Interviewer: The target is nitrogen regulatory protein P-II from Nitrospirota: MQMLMIVFRSSLKERVDELLRDCDVRQFTEINEAVGQGQSGPAEGAQFYPGTNTIVLVALDDAHVEKVAQAVQAWCRQVEDHPGWQRPSIRVFAFPCTQIA

The starting minibinder is: HPPPKRVTIFVLQLGPGRFFLEIVRDGVLRTIEVDLPGAPPIEPNVDDDDPAVPPEEVAANPVLRELARAALRAIGLEGDDNVRVKVKVQRRRR

Structure prediction before any mutation:
């Protein structure tokens, strides 16, 4: 069993919800309006990125984790070839966990 | 007929007449800042569950109209008649 921590720009929530639904992830904890500093967004001209990140936490078995990971990787590869568009600001971390209660 | 291009514009006011826009289309993001000197403040949706501004309110609000135009211009869709735009006004964080 692994804990997935999915960190993304809050503006991408609708797309992330669709991805999780397509991967049969129905129950998860969501932390809204997390403030952070990252490498997402336009690199030039911006010192700070206003707005928030959202964090999803969900414990899944290894096969289910792989399904989600492949879906995120596929999404990141489908960046449109447009000037000024960026890869989705999404990071996924997986670490071993044990549910105690 | 091709389906409309769906664009969501998230609006955050940074200060008087200063706005930060996150423009989302097809799961990809573009950000811009827009200055509208003298623009009155815009209010976020009071119910955070659905911050989308009804389309008639966007049309009636000169600031939101101009922000939507600026967003569509930034992604090359200004004047496109097959675009569906959703505007969401975010709360400022302190």
């Amino acid at each position: 069993m692994q804990m997935l921590m999915i960190v993304f720009r809050s503006s991408l929530k609708e797309r992330v919800d669709e991805l999780l639904r397509d991967c049969d992830v129905r129950q998860f904890t969501e932390i809204n309006e997390a403030v952070g500093q990252g490498q997402s967004g336009p690199a030039e001209g911006a010192q700070f990125y206003p707005g928030t990140n959202t964090i999803v936490l969900v414990a899944l078995d290894d096969a289910h984790v792989e399904k989600v990971a492949q879906a995120v990787q596929a999404w990141c590869r489908q960046v449109e070839d447009h000037p000024g568009w960026q890869r989705p600001s999404i990071r996924v971390f997986a670490f071993p966990c044990t549910q105690i209660a | 007929h091709p389906p409309p291009k769906r664009v969501t514009i998230f609006v955050l006011q940074l200060g008087p007449g200063r706005f930060f826009l996150e423009i989302v289309r097809d799961g990809v993001l573009r950000t811009i800042e827009v200055d509208l000197p003298g623009a009155p403040p815009i209010e976020p949706n009071v119910d955070d569950d659905d911050p989308a501004v009804p389309p008639e309110e966007v049309a009636a609000n000169p600031v939101l109209r101009e922000l939507a135009r600026a967003a569509l211009r930034a992604i090359g869709l200004e004047g496109d008649d097959n675009v569906r735009v959703k505007v969401k006004v975010q709360r400022r964080r302190r």

Designer: All structures and binding changes here are computed predictions, unconfirmed by measurement.

Interviewer: The binder's Val24, on strand 2, rests against target Ser11 and Leu12. Tighter or looser binding after Val24 to Ser?

Designer: Looser, by prediction. No reliable pose emerges, but small, polar serine probably gives up nonpolar contact with those residues.

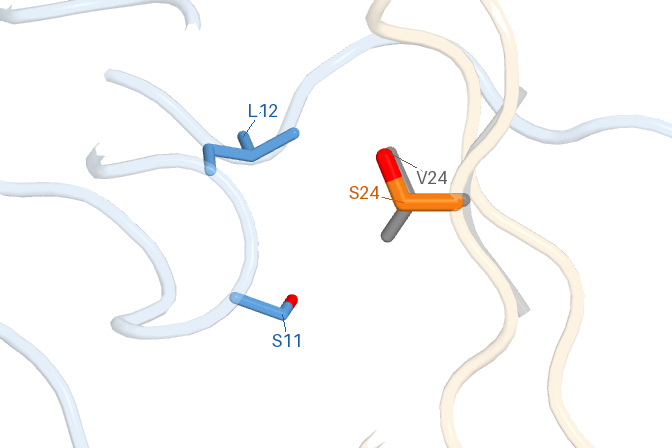
Val24 to Ser, with the old side chain gray, the new one orange, and target Ser11 and Leu12 blue. These views use one predicted model apiece and draw its polar contacts as dashes; the discussion ignores those that don't recur across predictions.

Interviewer: Phe10, on binder strand 1, also touches target Ser11. Does Phe10 to Asn make the binder stick better?

Designer: No, predicted binding is worse. The placement is uncertain; asparagine may be unable to replace the ring's broad surface.

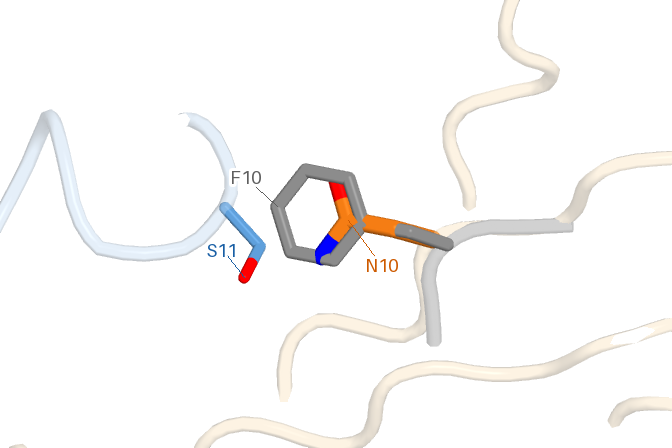
Phe10 to Asn, with target Ser11.

Interviewer: Ile23, on strand 2, only grazes target Trp85. Does Ile23 to Phe make a better or worse binder?

Designer: A worse one, as modelled, with no dependable pose. With so little target contact to lose, the ring may instead disturb the binder's own packing.

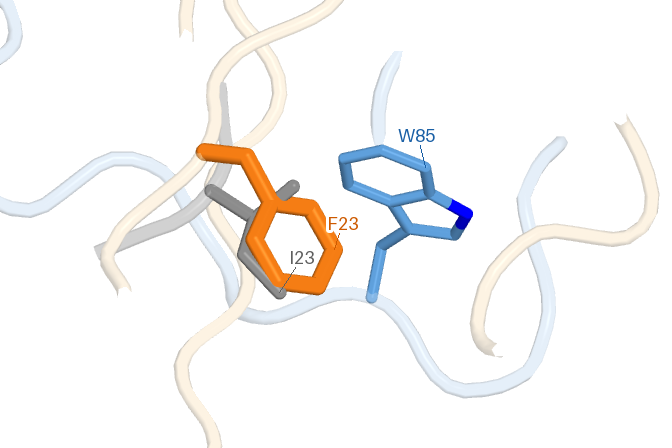
Ile23 to Phe, with target Trp85.

Interviewer: Leu29, on strand 3, brushes target Arg9, Ser11, Trp85 and Gln86. Is Leu29 to Lys better, worse or a tie?

Designer: Far worse in the prediction. Its contacts are unresolved, but a positive charge near target Arg9 is plausibly unwelcome.

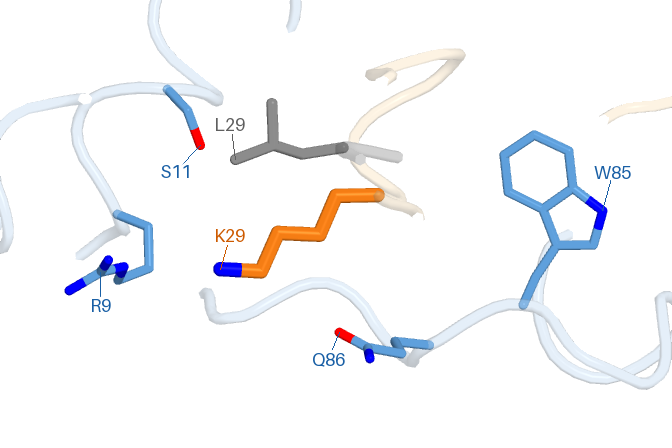
Leu29 to Lys, with target Arg9, Ser11, Trp85 and Gln86.

Interviewer: Leu14, on strand 1, lies against target Pro50. Tighter or looser after Leu14 to Trp?

Designer: Neither, really, as computed, so leucine stays. Tryptophan meets the same proline, and its extra bulk seems to add nothing.

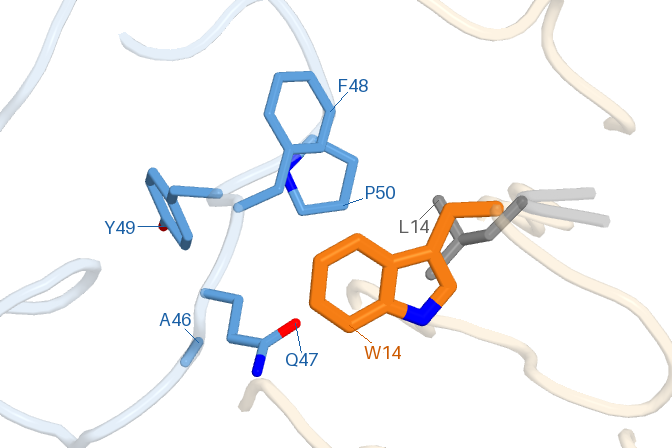
Leu14 to Trp, with target Phe48, Tyr49 and Pro50.

Interviewer: Gly27, in a binder loop, hydrogen-bonds through its backbone to target Trp75. Does Gly27 to Asp improve binding?

Designer: No, predicted binding is far worse, without a trustworthy pose. A charged side chain may fit poorly so close to the target helix.

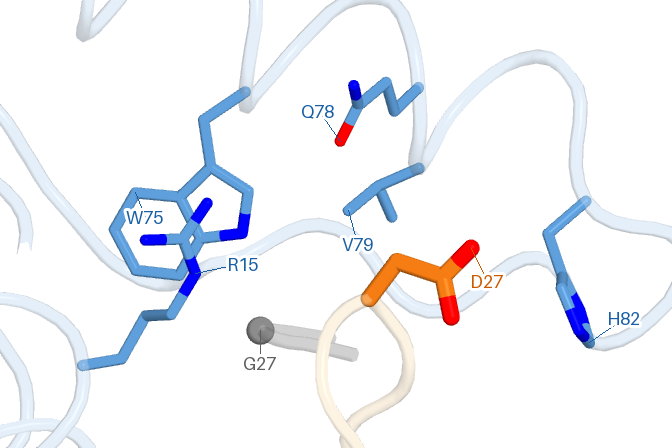
Gly27 to Asp, with target Arg15, Trp75 and Val79.

Interviewer: Val28, on strand 3, contacts target Val79 and Trp85. A better or worse binder with Val28 to Met?

Designer: A better one, by prediction, and the edit carries forward. Methionine keeps both contacts and adds target His82, probably because its longer, flexible chain reaches farther.

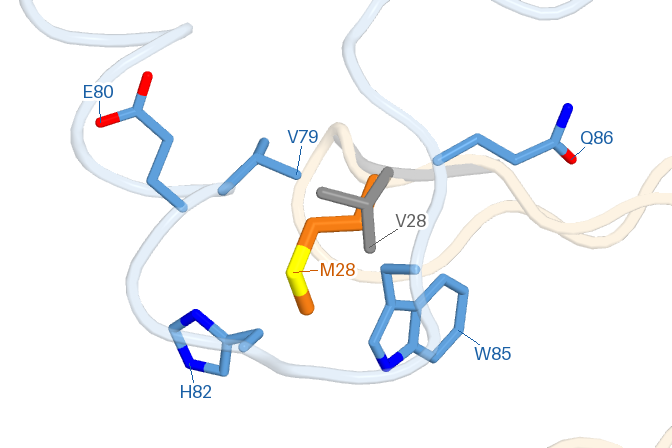
Val28 to Met, with target Val79, His82 and Trp85.

Interviewer: On binder strand 2, Glu22 forms a salt bridge with target Arg9 and a hydrogen bond to target Ser11. Ile23 skims target Trp85, and Arg25 leans on it. How would you tag Glu22 to Ile, Ile23 to Met and Arg25 to Glu together?

Designer: Far worse, as computed, with no settled pose. Losing the salt bridge is a plausible cause, but the edits cannot be separated.

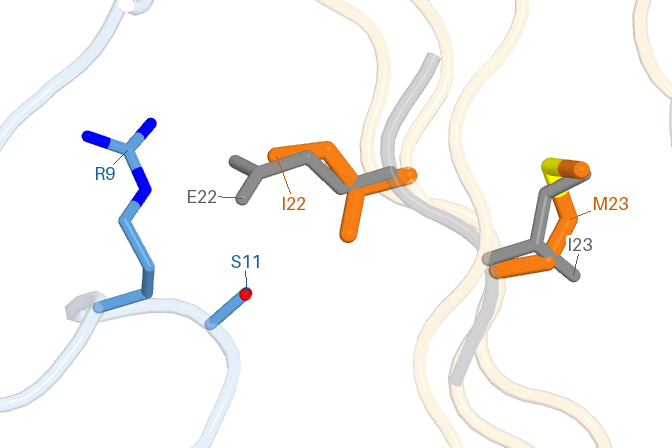
Glu22 to Ile and Ile23 to Met, laid onto the earlier design's pose, with target Arg9 and Ser11.

Interviewer: Tighter or looser after Ile23 to Trp, at that faint contact with target Trp85?

Designer: Much looser, by prediction, and the pose is unclear. As with phenylalanine, an aromatic ring may be too bulky here.

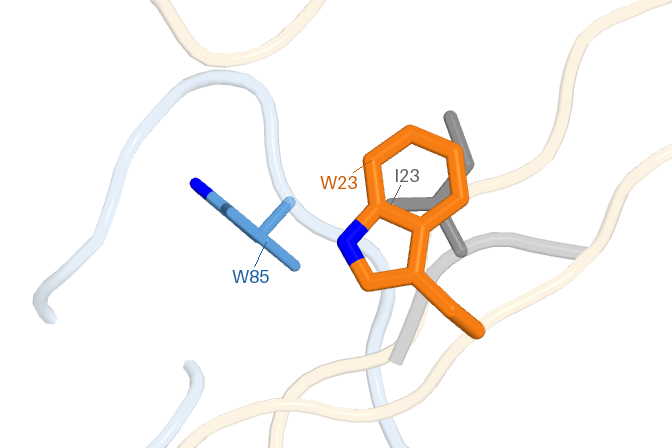
Ile23 to Trp, with target Trp85.

Interviewer: Does Gly27 to Ile help, where the binder's backbone bonds to target Trp75?

Designer: No, expected binding is worse. Isoleucine touches target Leu12, Trp75, Cys76, Val79 and Pro88, but the hydrogen bond disappears. Elsewhere, binder Leu14 leaves target Pro50, and binder Arg6 approaches target Arg15 and Glu18. Making room for a side chain seems to shift the binder.

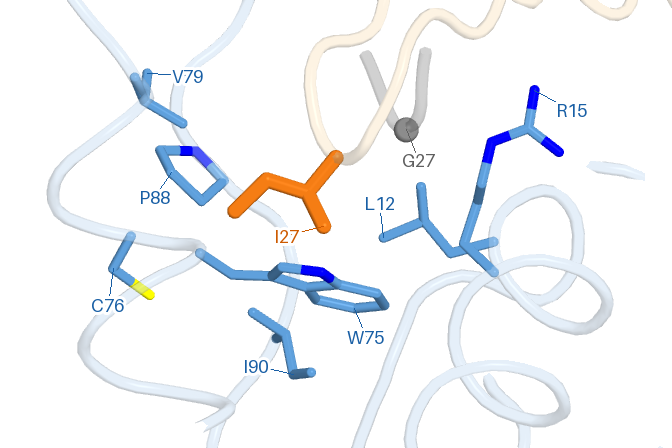
Gly27 to Ile, with target Leu12, Trp75, Cys76, Val79 and Pro88.

Interviewer: Take the strand 2 trio facing target Arg9, Ser11 and Trp85. Better or worse with Glu22 to Gln, Ile23 to Val and Arg25 to Tyr?

Designer: Far worse, as modelled, with no reliable placement. Glutamine lacks the charge to pair with target Arg9, though either other edit could contribute.

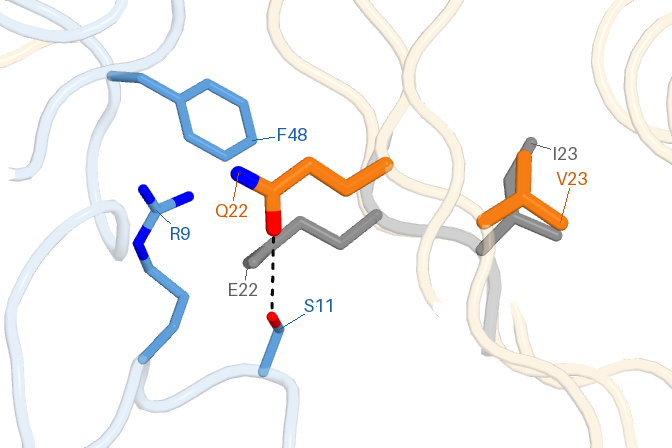
Glu22 to Gln and Ile23 to Val, with target Arg9, Ser11 and Phe48.

Interviewer: In the best design so far, which carries Met28, Leu29 shares a backbone hydrogen bond with target Gln86. Is Leu29 to Lys better, worse or a tie here?

Designer: Again far worse by prediction, with contacts unresolved. Lysine could make the same backbone bond, so its charged side chain is the likelier problem.

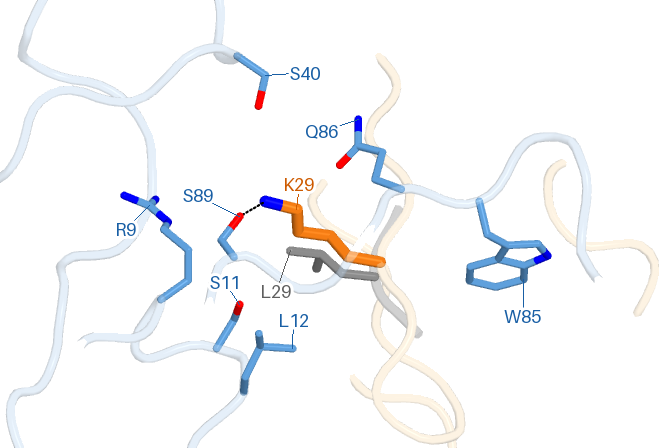
Leu29 to Lys, with target Arg9, Leu12, Gln86 and Ser89.

Interviewer: Binder Leu12 and Phe20, on strands 1 and 2, touch target Pro50, while loop residue Arg92 has no lasting contact. Tighter or looser after Leu12 to Tyr, Phe20 to His and Arg92 to Val?

Designer: Tighter, as computed, and all three are kept. Each meets target Pro50, and the tyrosine also reaches target Gly51. Binder Glu22 gains a hydrogen bond to target Tyr49, and binder Arg93 a backbone bond to target Pro50. The group seems to fit this loop more closely, though no single edit can take credit.

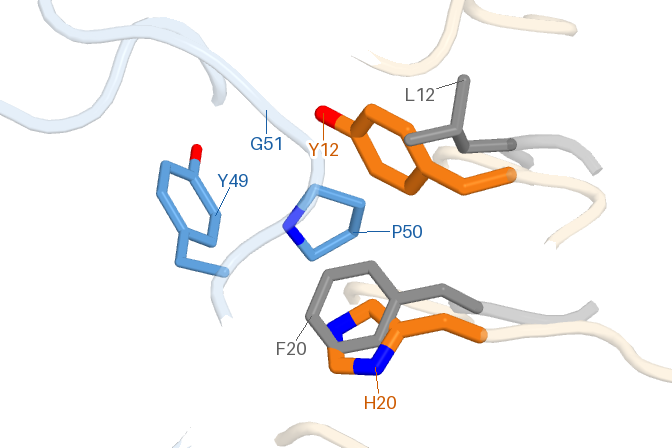
Leu12 to Tyr and Phe20 to His, with target Tyr49, Pro50 and Gly51.

Interviewer: Thr31, on strand 3, hydrogen-bonds to target Gln86 through backbone and side chain. Does Thr31 to Asp make the binder stick better?

Designer: Yes, predicted binding improves, making this the best design so far. Aspartate keeps those bonds and adds a salt bridge with target Arg9, the likely benefit. Nearby, binder Leu29 gains contact with target Leu12, and binder Arg30 bonds to the backbone of target Gly84.

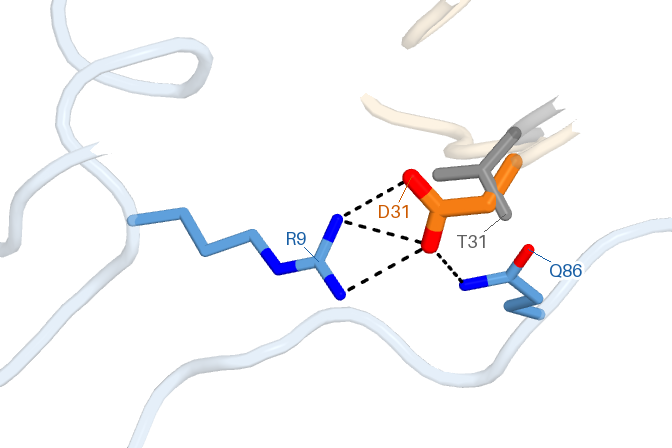
Thr31 to Asp, with target Arg9 and Gln86.

Interviewer: Binder Leu14 touches target Pro50, and Glu22 engages target Arg9, Ser11 and Tyr49. The binder's Glu33, on strand 3, has no regular target partner. Better or worse with Leu14 to Phe, Glu22 to Arg and Glu33 to Leu?

Designer: A far worse binder, by prediction, with no clear pose. Reversing the charge beside target Arg9 probably causes repulsion, but this variant doesn't isolate that.

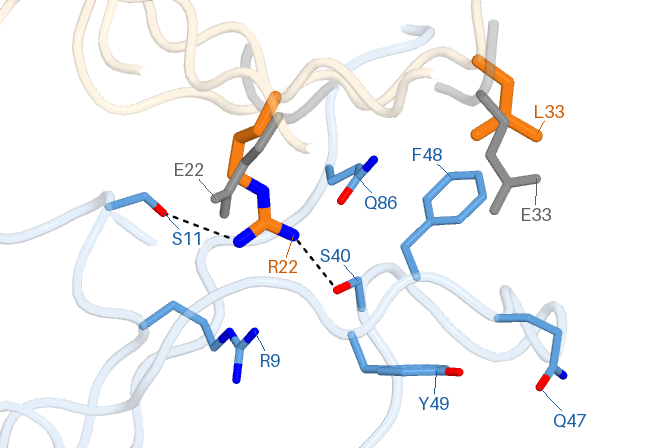
Glu22 to Arg and Glu33 to Leu, with target Arg9, Ser11 and Tyr49.

Interviewer: Binder loop residue Arg93 forms a salt bridge with target Glu33, bonds to target Pro50's backbone and touches target Gly51 and Thr52. How would you tag Arg93 to His?

Designer: A predicted tie, so arginine stays. Histidine loses the salt bridge but keeps the backbone bond and touches target Val35 and Thr52, suggesting the charge is dispensable.

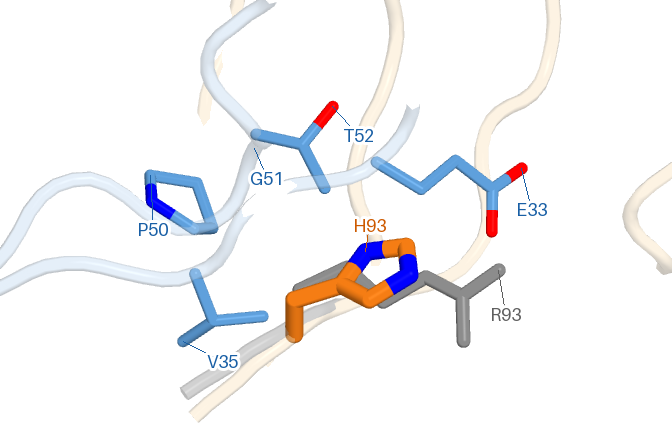
Arg93 to His, with target Glu33, Val35, Pro50, Gly51 and Thr52.

Interviewer: Binder Asp31 holds target Arg9 and Gln86. Tighter or looser after Asp31 to Pro?

Designer: Looser, as modelled. Proline still touches target Gln86, but the salt bridge and hydrogen bonds vanish. Having neither a charge nor a backbone NH probably explains the loss.

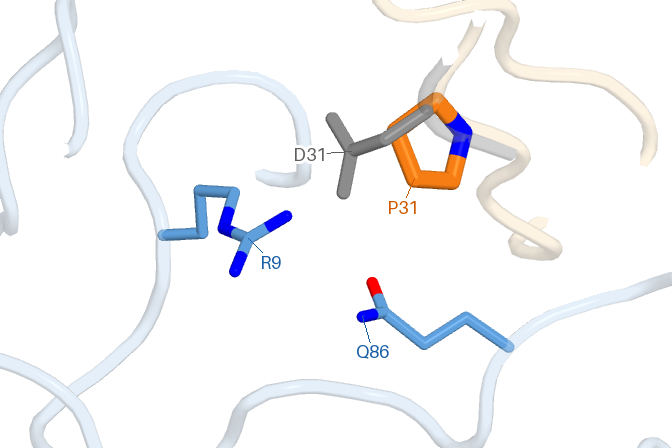
Asp31 to Pro, with target Arg9 and Gln86.

Interviewer: Binder Gly27 still has its backbone bond to target Trp75. Does Gly27 to Val improve binding?

Designer: No, predicted binding is far worse. Valine touches target Trp75 and Pro88 but loses that bond, and binder Asp31 loses its backbone bond to target Gln86. Taken with aspartate and isoleucine, this suggests the loop needs glycine's small size or backbone freedom.

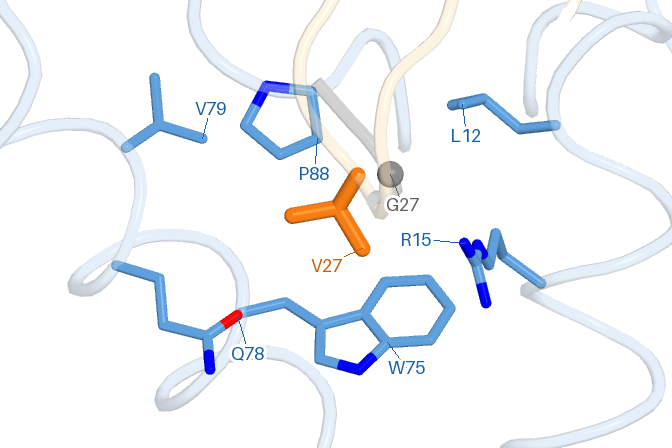
Gly27 to Val, with target Arg15, Trp75 and Pro88.

Interviewer: Which design ranks best overall?

Designer: The one combining Val28 to Met, Leu12 to Tyr, Phe20 to His, Arg92 to Val and Thr31 to Asp. It is predicted to bind far better than the start, with a confidently modelled interface.

Its sequence is: HPPPKRVTIFVYQLGPGRFHLEIVRDGMLRDIEVDLPGAPPIEPNVDDDDPAVPPEEVAANPVLRELARAALRAIGLEGDDNVRVKVKVQRVRR

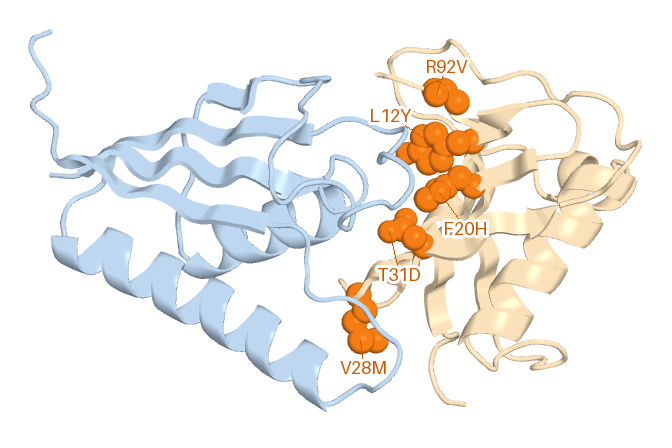
The whole final complex, with the target pale blue, the binder pale orange and side chains that differ from the start as orange spheres.

Interviewer: What does this target want from a binder?

Designer: The predictions favor acidic side chains facing target Arg9: Asp31 and probably Glu22, which changes only alongside other edits. They favor nonpolar binder residues nearby, with Met28 against target Val79, His82 and Trp85, and Phe10, Val24 and Leu29 around target Ser11 and Leu12. Binder Tyr12, His20 and Val92, as a group, suit the target's Pro50 loop, while backbone hydrogen bonds hold target Trp75, Gln86 and Pro50.

Binder position 14 tolerates tryptophan and position 93 histidine, without predicted gain. The predictions argue against replacing Gly27, and against aromatic bulk at binder position 23, small polar residues at 10 or 24, lysine at 29 and proline at 31.